Interviewer: The target is a putative beta-lactamase-inhibitor-like PepSY-like domain-containing protein from Pricia antarctica: MNARTMLKYGLASMLYKAVSWKQKLPCRAVIKSFNKKFPKAKYTSWQRMAGTVWEAAFLWQDKEHTALFDESGLWLETHTYMPLGNVPIAVRESFRNENTPEALVKVFQLKTPQGTYYEFQIYKGQDPLKMGYDAQGKRIENSIL

The starting antibody Fv: VH: QVQLVQSGAEVKKPGSSVKVSCKASGGKYSMFTMSWVRQAPGQGLEWMGWIIHENGKTNYAQKFQGRVIITADESSNTAYMELNSLKSEDTAVYYCAKRGAVMRDPYDGGTQKRKEIWGQGTMVTVSS VL: DIVLTQTPLSLPVSLGDQASISCRSSQSVLDSDGNTRLHWYLQKPGQSPKLLIYKVSNRASGVPDRFSGSGSGTDFTLKISRVEAEDLGVYFCSQDLYSSPNTFGAGTKLELK

Here is the predicted structure of the unmutated complex.
């Protein structure tokens, strides 16, 4: 269960889903790495992704996150749901200057070993679209998202 | 893998209603739009409407406005199409089609591949 | 609404033939992002429609290169360089311009002579 689901269904609903799933846990290396990086995380649930990647969904520092690790425990990335008001001003201005209002806007902060980025999720009519920015408000390449 | 699984075939009388379900499996909660398209026997494809799964916003073809209700259940990752006041002309296979998120490129019009998958179809027969 | 007119409606072929299907739109299908939103689907007998070509000329994943799309303005063409048995079925063009309801052409049935 990821952070986005947790926002939709509340904490009690997320706990119910974690209990009702067939849940596998990653090896100790991944658990150890997760606990070191996100101490005191709450309501953690794990899902095996394609290949050898594990996803944790959890509450940490009162924010919803998902984080990816490989089987060796190497941290790959973290997605954090972010209210628009918490997005850096330069990023918000770049989005507003490049685009017109859309049916729905959600923003996630993406942290990777290469840097921090912001993903905007919008709909243009029936088309679900993503747009990525770095912390300075410059558009980023598709390979990052 | 991502698949769309629709509810089974239905036989209905004129004047009644039908509600067809379409469940996305293998995918996670992600941004997508679900469209509904029907095909009468031996005929072409006819778009009915779409729903934005995340917020329930819909758009309906004018022909079906007032008779079709498209809804979504976010917790089960399932979309529904309800068609009311059925007539014999509504006999058709009803398809759902999922359109997934792609990167928007405001400078060159986008180069992302189109992410689209279709359900297996649901036969609805309306007969007296 | 944007009307898509396909010709021919029935296209009898022998295996190995080249096939050409035309789709003409009643108005422009160019969107504000510079994309021409004209697409092609194949519906094989007993199956759901499958996206074949999107945005005029882009092949969907897994589509053989014997399929090609071309066109500009309001005139579009789908070509099959060498028809194989698995290519038989009904071909539909489609448009999904943001400002208009989605529409389909009437279909072209590709069938053996």
């Amino acid at each position: 269960m990821n952070a986005r689901t947790m926002l939709k269904y509340g904490l009690a609903s997320m706990l119910y889903k974690a209990v009702s799933w067939k849940q596998k846990l990653p090896c100790r290396a991944v658990i150890k790495s997760f606990n070191k990086k996100f101490p005191k995380a709450k309501y953690t649930s794990w899902q095996r992704m394609a290949g050898t990647v594990w996803e944790a969904a959890f509450l940490w520092q009162d924010k919803e996150h998902t984080a990816l690790f490989d089987e060796s425990g190497l941290w790959l990335e973290t997605h954090t749901y972010m209210p628009l008001g918490n997005v850096p001003i330069a990023v918000r201005e770049s989005f507003r200057n490049e685009n017109t209002p859309e049916a729905l806007v959600k923003v996630f902060q993406l942290k990777t070993p290469q840097g921090t980025y912001y993903e905007f999720q919008i709909y243009k009519g029936q088309d679900p679209l993503k747009m990525g920015y770095d912390a300075q408000g410059k558009r980023i390449e598709n390979s990052i998202l | 893998q991502v698949q769309l699984v629709q509810s089974g075939a239905e036989v209905k009388k004129p004047g009644s209603s039908v509600k067809v379900s379409c469940k996305a499996s293998g995918g996670k909660y992600s941004m997508f739009t679900m469209s509904w398209v029907r095909q009468a026997p031996g005929q072409g494809l006819e778009w009915m409407g779409w729903i934005i799964h995340e917020n329930g916003k819909t758009n309906y073809a004018q022909k079906f406005q007032g008779r079709v209700i498209i809804t979504a259940d976010e917790s089960s990752n399932t979309a529904y199409m309800e068609l009311n006041s059925l007539k014999s002309e509504d006999t058709a296979v009803y398809y759902c089609a999922k359109r997934g998120a792609v990167m928007r490129d405001p400078y060159d019009g986008g180069t992302q591949k189109r992410k689209e998958i279709w359900g297996q179809g649901t036969m609805v027969t309306v007969s007296s | 609404d944007i009307v898509l007119t396909q010709t021919p409606l029935s296209l009898p072929v022998s295996l190995g033939d080249q096939a050409s299907i035309s789709c003409r739109s009643s108005q422009s299908v160019l969107d504000s992002d510079g994309n021409t939103r004209l697409h092609w689907y194949l519906q094989k007998p007993g199956q759901s429609p499958k996206l074949l070509i999107y945005k005029v000329s882009n092949r969907a994943s897994g589509v053989p290169d014997r399929f090609s799309g071309s066109g500009s303005g309001t005139d579009f063409t789908l070509k099959i360089s060498r028809v194989e048995a698995e290519d038989l079925g009904v071909y539909f063009c489609s448009q999904d311009l943001y400002s208009s309801p989605n529409t389909f052409g009437a279909g072209t049935k590709l069938e053996l002579k």

Where do they meet?

Designer: Mainly along the target's Tyr123 to Lys130, a stretch of strands and a short loop. H: and L: mark the antibody's heavy and light chains, each numbered sequentially; unprefixed residues are the target's. All structures and binding outcomes here are computed predictions, not assay results.

Interviewer: Does predicted binding rise with threonine in place of H:Lys57 and H:Gln112, isoleucine in place of H:Val102, and tryptophan in place of L:Ser32?

Designer: No, it falls. In CDR-H3, H:Ile102 loses valine's backbone hydrogen bonds to Pro128 and Lys130. In CDR-L1, L:Trp32 rests against Lys124 where serine hydrogen-bonded. Both threonines lose faint contacts. The missing bonds may explain it.

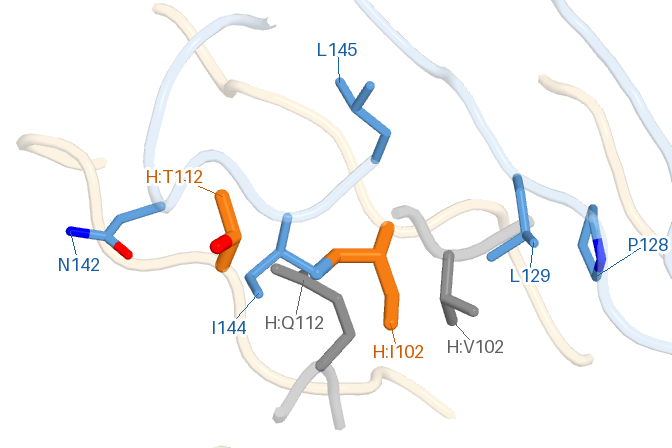
H:Val102 to isoleucine and H:Gln112 to threonine near Pro128 and Asn142, with old side chains gray, new ones orange and target residues blue. The close-ups each come from a single predicted structure, whose polar contacts are dashed; some don't hold up in repeat predictions, and the text doesn't count them.

Interviewer: Is it an improvement or a regression with aspartate in place of H:Lys28, proline in place of H:Met31 and H:Thr33, and alanine in place of H:Thr111?

Designer: A large predicted regression, with no reliable placement. In CDR-H1, H:Met31 ordinarily lies against Gln121, Tyr123, Pro128 and Lys130, and H:Thr33 bonds to Gln126's backbone. The other two lack stable contacts, so I suspect the prolines distort this loop.

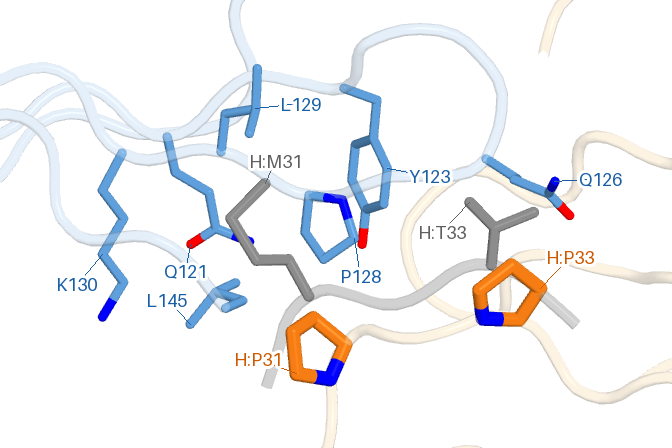
Prolines replacing H:Met31 and H:Thr33, near Tyr123, Gln126 and Pro128.

Interviewer: Would binding stay the same with phenylalanine in place of H:Asn55, tyrosine in place of H:Arg99, and leucine in place of H:Gln112?

Designer: No, it is predicted to drop steeply, leaving the pose uncertain. CDR-H3's H:Arg99 forms a salt bridge with Asp127, which neutral tyrosine cannot. The other two original residues only graze the target.

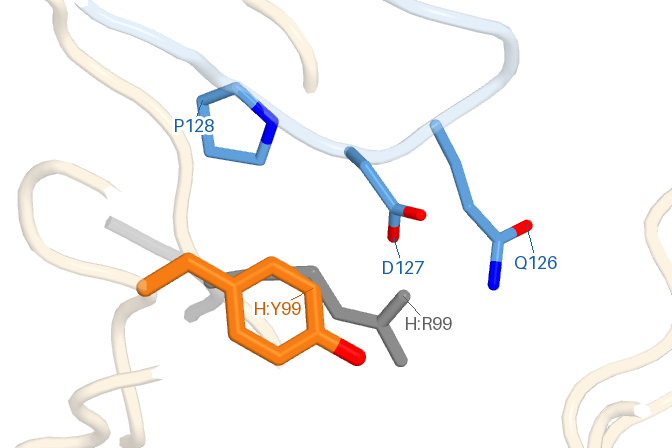
H:Arg99 to tyrosine, beside Gln126, Asp127 and Pro128.

Interviewer: Claim: threonine in place of H:Met103 and histidine in place of L:Tyr98 make a better binder. Agree?

Designer: Disagree; the prediction is about equal. In CDR-L3, histidine preserves tyrosine's hydrogen bond to Asp127. The pose shifts, and H:Thr103 gives up most of methionine's packing on Lys130, Met131, Asn142 and Leu145, which therefore seems dispensable.

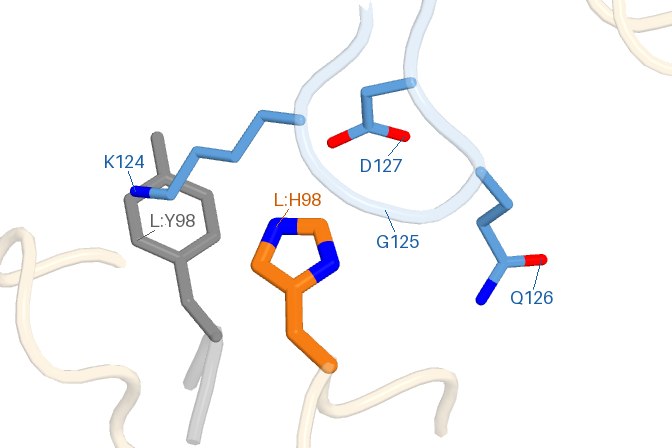
L:Tyr98 to histidine, beside Lys124 and Asp127.

Interviewer: Does binding rise with methionine in place of H:Tyr29, tryptophan in place of H:Thr33, isoleucine in place of H:Gly100, and lysine in place of L:Arg37?

Designer: No, it stays flat in the model. H:Trp33 packs against Tyr123 and Gln126, while H:Met29 leaves Met1. L:Lys37 drops arginine's salt bridge to Asp127, but the pose shifts and H:Arg114 forms one, perhaps compensating.

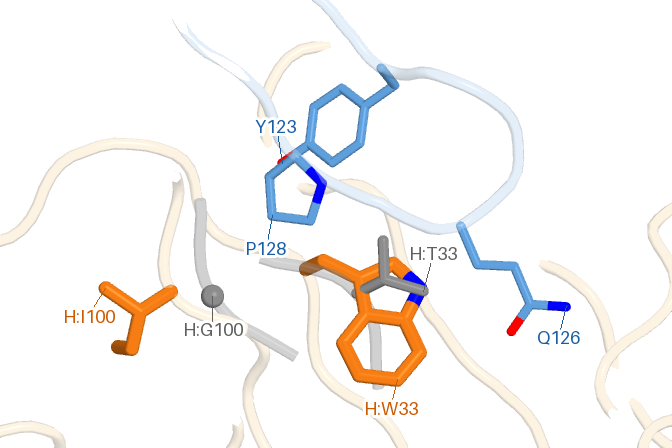
H:Thr33 to tryptophan and H:Gly100 to isoleucine, near Tyr123, Gln126 and Pro128.

Interviewer: Improvement or regression with tyrosine in place of H:Thr33 and isoleucine in place of H:Glu54?

Designer: A severe predicted regression, without a credible pose. Isoleucine in CDR-H2 cannot reproduce glutamate's salt bridge to Lys106 or hydrogen bond to Tyr123. Yet the previous mutant tolerates losing that bridge and enlarging H:Thr33, so the cause is unclear.

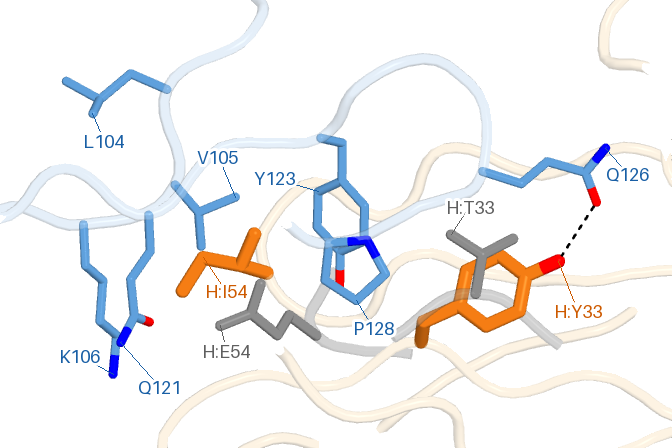
H:Glu54 to isoleucine and H:Thr33 to tyrosine, near Lys106, Tyr123 and Gln126.

Interviewer: Would binding hold with tryptophan in place of H:Phe32, valine in place of H:Tyr107, and serine in place of H:Thr111?

Designer: Yes, it is expected to. H:Trp32 keeps the hydrogen bond to Tyr123, which uses its backbone. The two CDR-H3 positions have no lasting contact before or after.

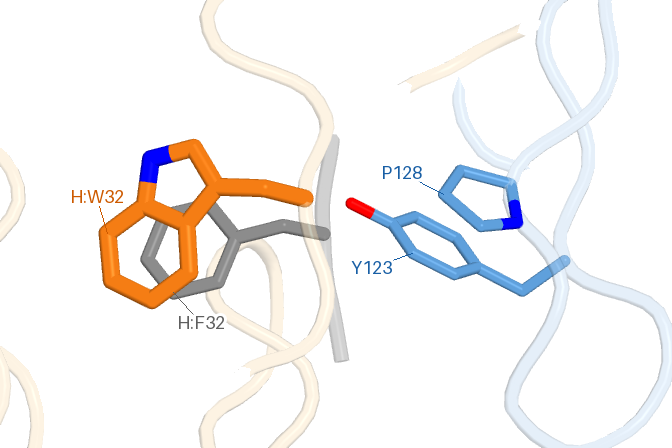
H:Phe32 to tryptophan, near Tyr123 and Pro128.

Interviewer: Claim: proline in place of H:Ala101 and arginine in place of H:Tyr107 beat the current lead.

Designer: Disagree; they are modelled about level. Compact proline sits against Pro128 and Lys130 just as alanine does, and H:Arg107 finds no steady partner.

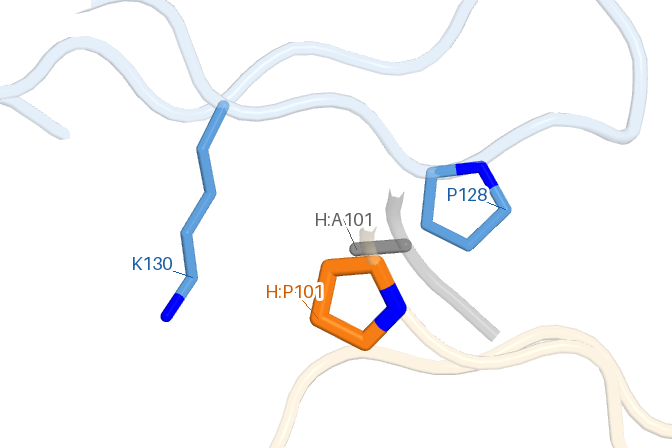
H:Ala101 to proline, beside Pro128 and Lys130.

Interviewer: Does binding rise with leucine in place of H:Phe32 and proline in place of L:Arg37?

Designer: No, predicted binding falls sharply, and no dependable pose emerges. Proline removes a salt bridge to Asp127, but so does the tolerated lysine. It may also bend CDR-L1, or H:Phe32's ring may support the backbone that bonds to Tyr123.

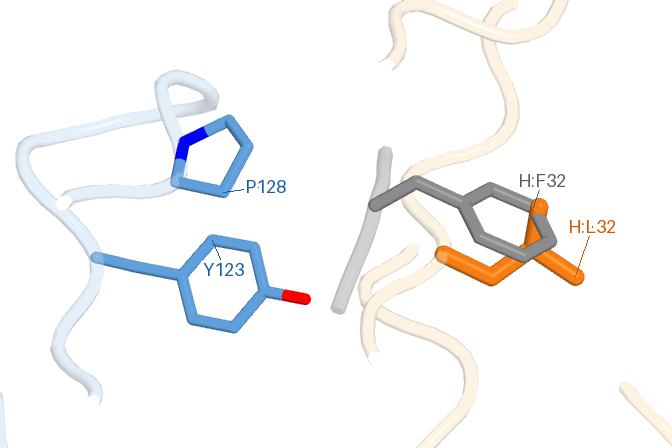
H:Phe32 to leucine, near Tyr123 and Pro128.

Interviewer: Improvement or regression with tyrosine in place of H:Arg99 and methionine in place of L:Asn102?

Designer: A major predicted regression, with the placement unresolved. Methionine cannot supply asparagine's hydrogen bond from CDR-L3 to Gln126. Both mutants carrying H:Tyr99 fare badly, which implicates the arginine's pairing with Asp127, though neither isolates it.

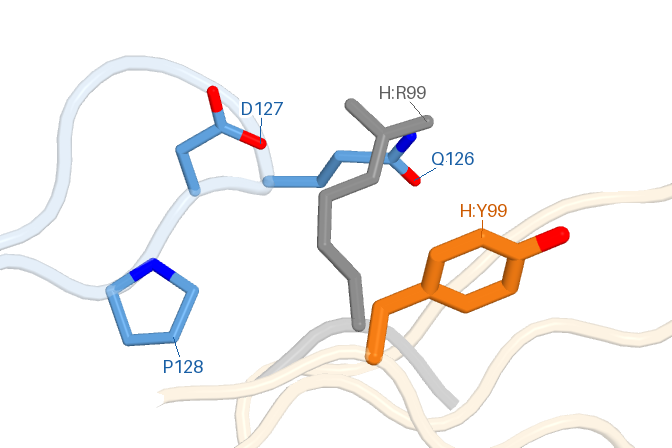
H:Arg99 to tyrosine, with Gln126, Asp127 and Pro128.

Interviewer: Would binding be unchanged with aspartate in place of H:Gly100 and asparagine in place of L:Ser32?

Designer: Yes, roughly, by prediction. H:Asp100 only brushes Pro128, like glycine. L:Asn32 loses the hydrogen bond to Lys124, suggesting that bond matters little.

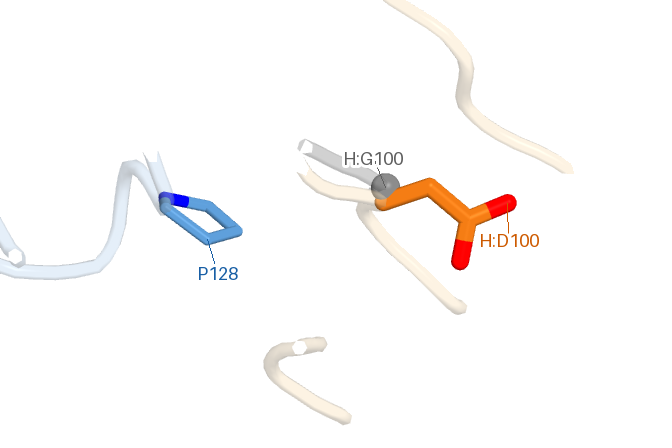
H:Gly100 to aspartate, near Pro128.

Interviewer: Claim: binding improves with asparagine in place of H:Met103, tryptophan in place of H:Thr111, methionine in place of H:Arg114, and phenylalanine in place of L:Tyr98.

Designer: Agree, predicted binding is better, and this becomes the current lead. Where threonine had no stable contact, H:Trp111 nestles among Leu110, Tyr117, Lys130, Gly132 and Ile140 and hydrogen-bonds to Glu119. Its broad ring and NH suit that mixed surface. H:Asn103 bonds to Lys130, H:Met114 gains packing on Asp127 and Pro128, and L:Phe98 keeps touching Lys124 but loses Asp127. The pose shifts, undoing H:Val102's backbone bonds while bringing H:Arg104 to Glu77 and H:Pro106 to Leu68 and Leu76. Tryptophan is the likeliest contributor, but four replacements share the result.

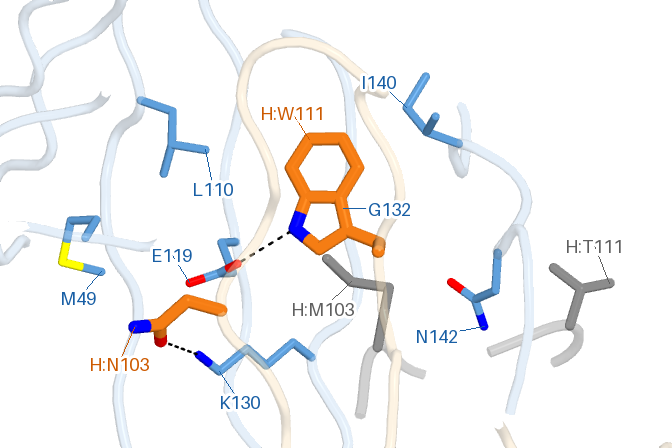
H:Thr111 to tryptophan and H:Met103 to asparagine near Leu110, Glu119 and Lys130, with the old binder overlaid on the new pose.

Interviewer: From there, does binding rise with tyrosine in place of H:Gly100 and glycine in place of H:Gln112?

Designer: Yes, it rises in the prediction, and both are kept. H:Gly112 trades glutamine's glancing contacts for a backbone hydrogen bond to Asn142, perhaps because glycine lets the loop approach more closely. H:Tyr100 still only skims Pro128.

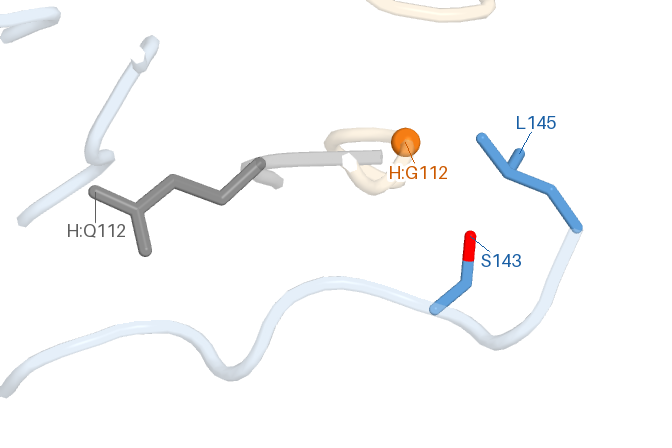
H:Gln112 to glycine near Ser143 and Leu145, with the old binder overlaid on the new pose.

Interviewer: Improvement or regression with arginine in place of H:Asn103, alanine in place of L:Ser32, and tyrosine in place of L:Ser61?

Designer: A predicted regression. H:Arg103 lies against Met49 and forfeits the hydrogen bond to Lys130, whose positive charge may disfavor it. L:Ala32 loses a faint contact with Thr100, and CDR-L2's L:Tyr61 gains packing on Leu145, apparently without compensating.

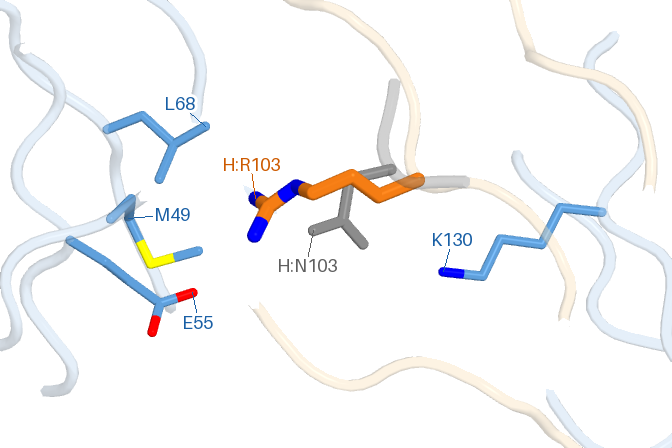
H:Asn103 to arginine, near Met49 and Lys130.

Interviewer: Would binding stay the same with lysine in place of H:Gly110 and leucine in place of L:Val29?

Designer: No, it is computed to increase, giving a new lead. Lysine's long chain reaches Ser143, where glycine had no steady contact. L:Leu29 stays off the target, and L:Asp33 loses its salt bridge to Lys124, so the contacts explain little.

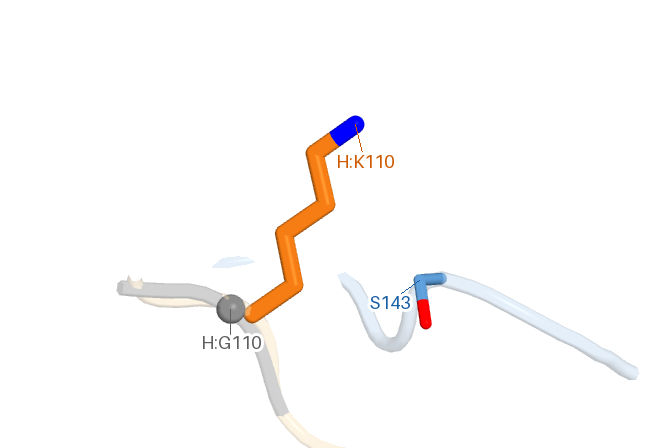
H:Gly110 to lysine, beside Ser143.

Interviewer: Claim: serine in place of H:Tyr29, glutamine in place of H:Val102, and leucine in place of H:Asp108 beat the current lead.

Designer: Agree, the model favors this mutant, and all three carry forward. H:Gln102 hydrogen-bonds to Ile144's backbone, where valine merely grazed Lys130. H:Leu108 gives Ile144 a hydrophobic partner that aspartate did not. H:Ser29 has no stable contact and H:Lys110 leaves Ser143, so the grip on Ile144 plausibly explains the gain.

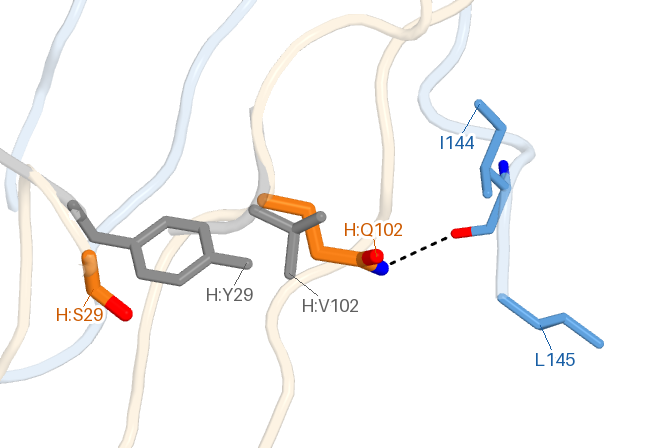
H:Val102 to glutamine and H:Tyr29 to serine, with Ile144 and Leu145.

Interviewer: Does binding rise with serine in place of H:Met114 and threonine in place of L:Asp96?

Designer: No, predicted binding stays flat, so neither is kept. H:Ser114 exchanges packing for a hydrogen bond to Pro128's backbone. L:Thr96 removes a negative charge near Asp127 and touches Gln126, but H:Arg99 loses its hold on Gln126, possibly cancelling the benefit.

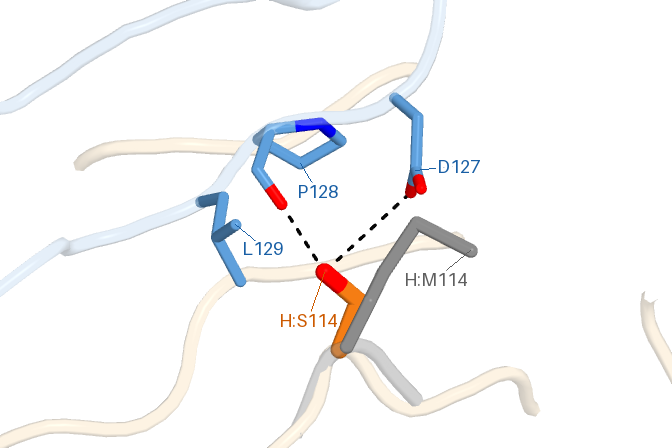
H:Met114 to serine, near Asp127, Pro128 and Leu129.

Interviewer: Which design is best overall?

Designer: The current lead, predicted to bind far better than the start, with a confidently modelled interface: VH: QVQLVQSGAEVKKPGSSVKVSCKASGGKSSMFTMSWVRQAPGQGLEWMGWIIHENGKTNYAQKFQGRVIITADESSNTAYMELNSLKSEDTAVYYCAKRYAQNRDPYLGKWGKMKEIWGQGTMVTVSS VL: DIVLTQTPLSLPVSLGDQASISCRSSQSLLDSDGNTRLHWYLQKPGQSPKLLIYKVSNRASGVPDRFSGSGSGTDFTLKISRVEAEDLGVYFCSQDLFSSPNTFGAGTKLELK

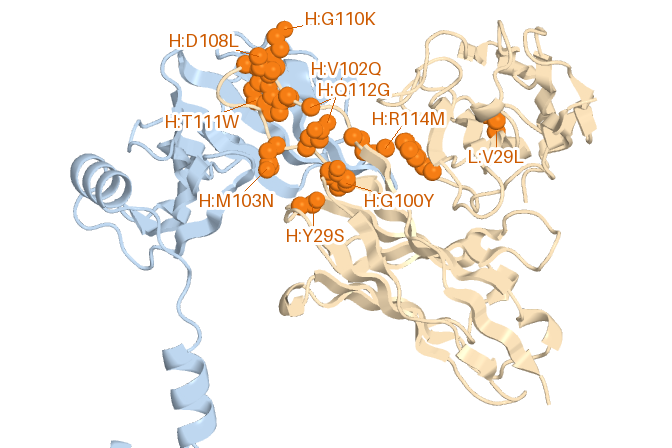
The whole final complex, target pale blue and binder pale orange, with side chains that differ from the start as orange spheres.

Interviewer: What does this target want from a binder?

Designer: The predictions favor two grips. Along Tyr123 to Lys130, they favor hydrophobic packing from H:Met31, an aromatic at H:32, positive charge facing Asp127 from H:Arg99, and hydrogen bonds to Gln126 from H:Thr33 and L:Asn102.

Next to that, they favor CDR-H3 spreading over the adjoining strands and C-terminal tail: tryptophan at H:111 by Glu119, neutral amides at H:102 and H:103, glycine at H:112, leucine at H:108 against Ile144, and H:Arg104 paired with Glu77.

They disfavor mutants with prolines at H:31, H:33 or L:37, tyrosine at H:99, arginine at H:103, or tyrosine at H:33 together with isoleucine at H:54. Every mutant combines replacements, so each single preference remains an inference.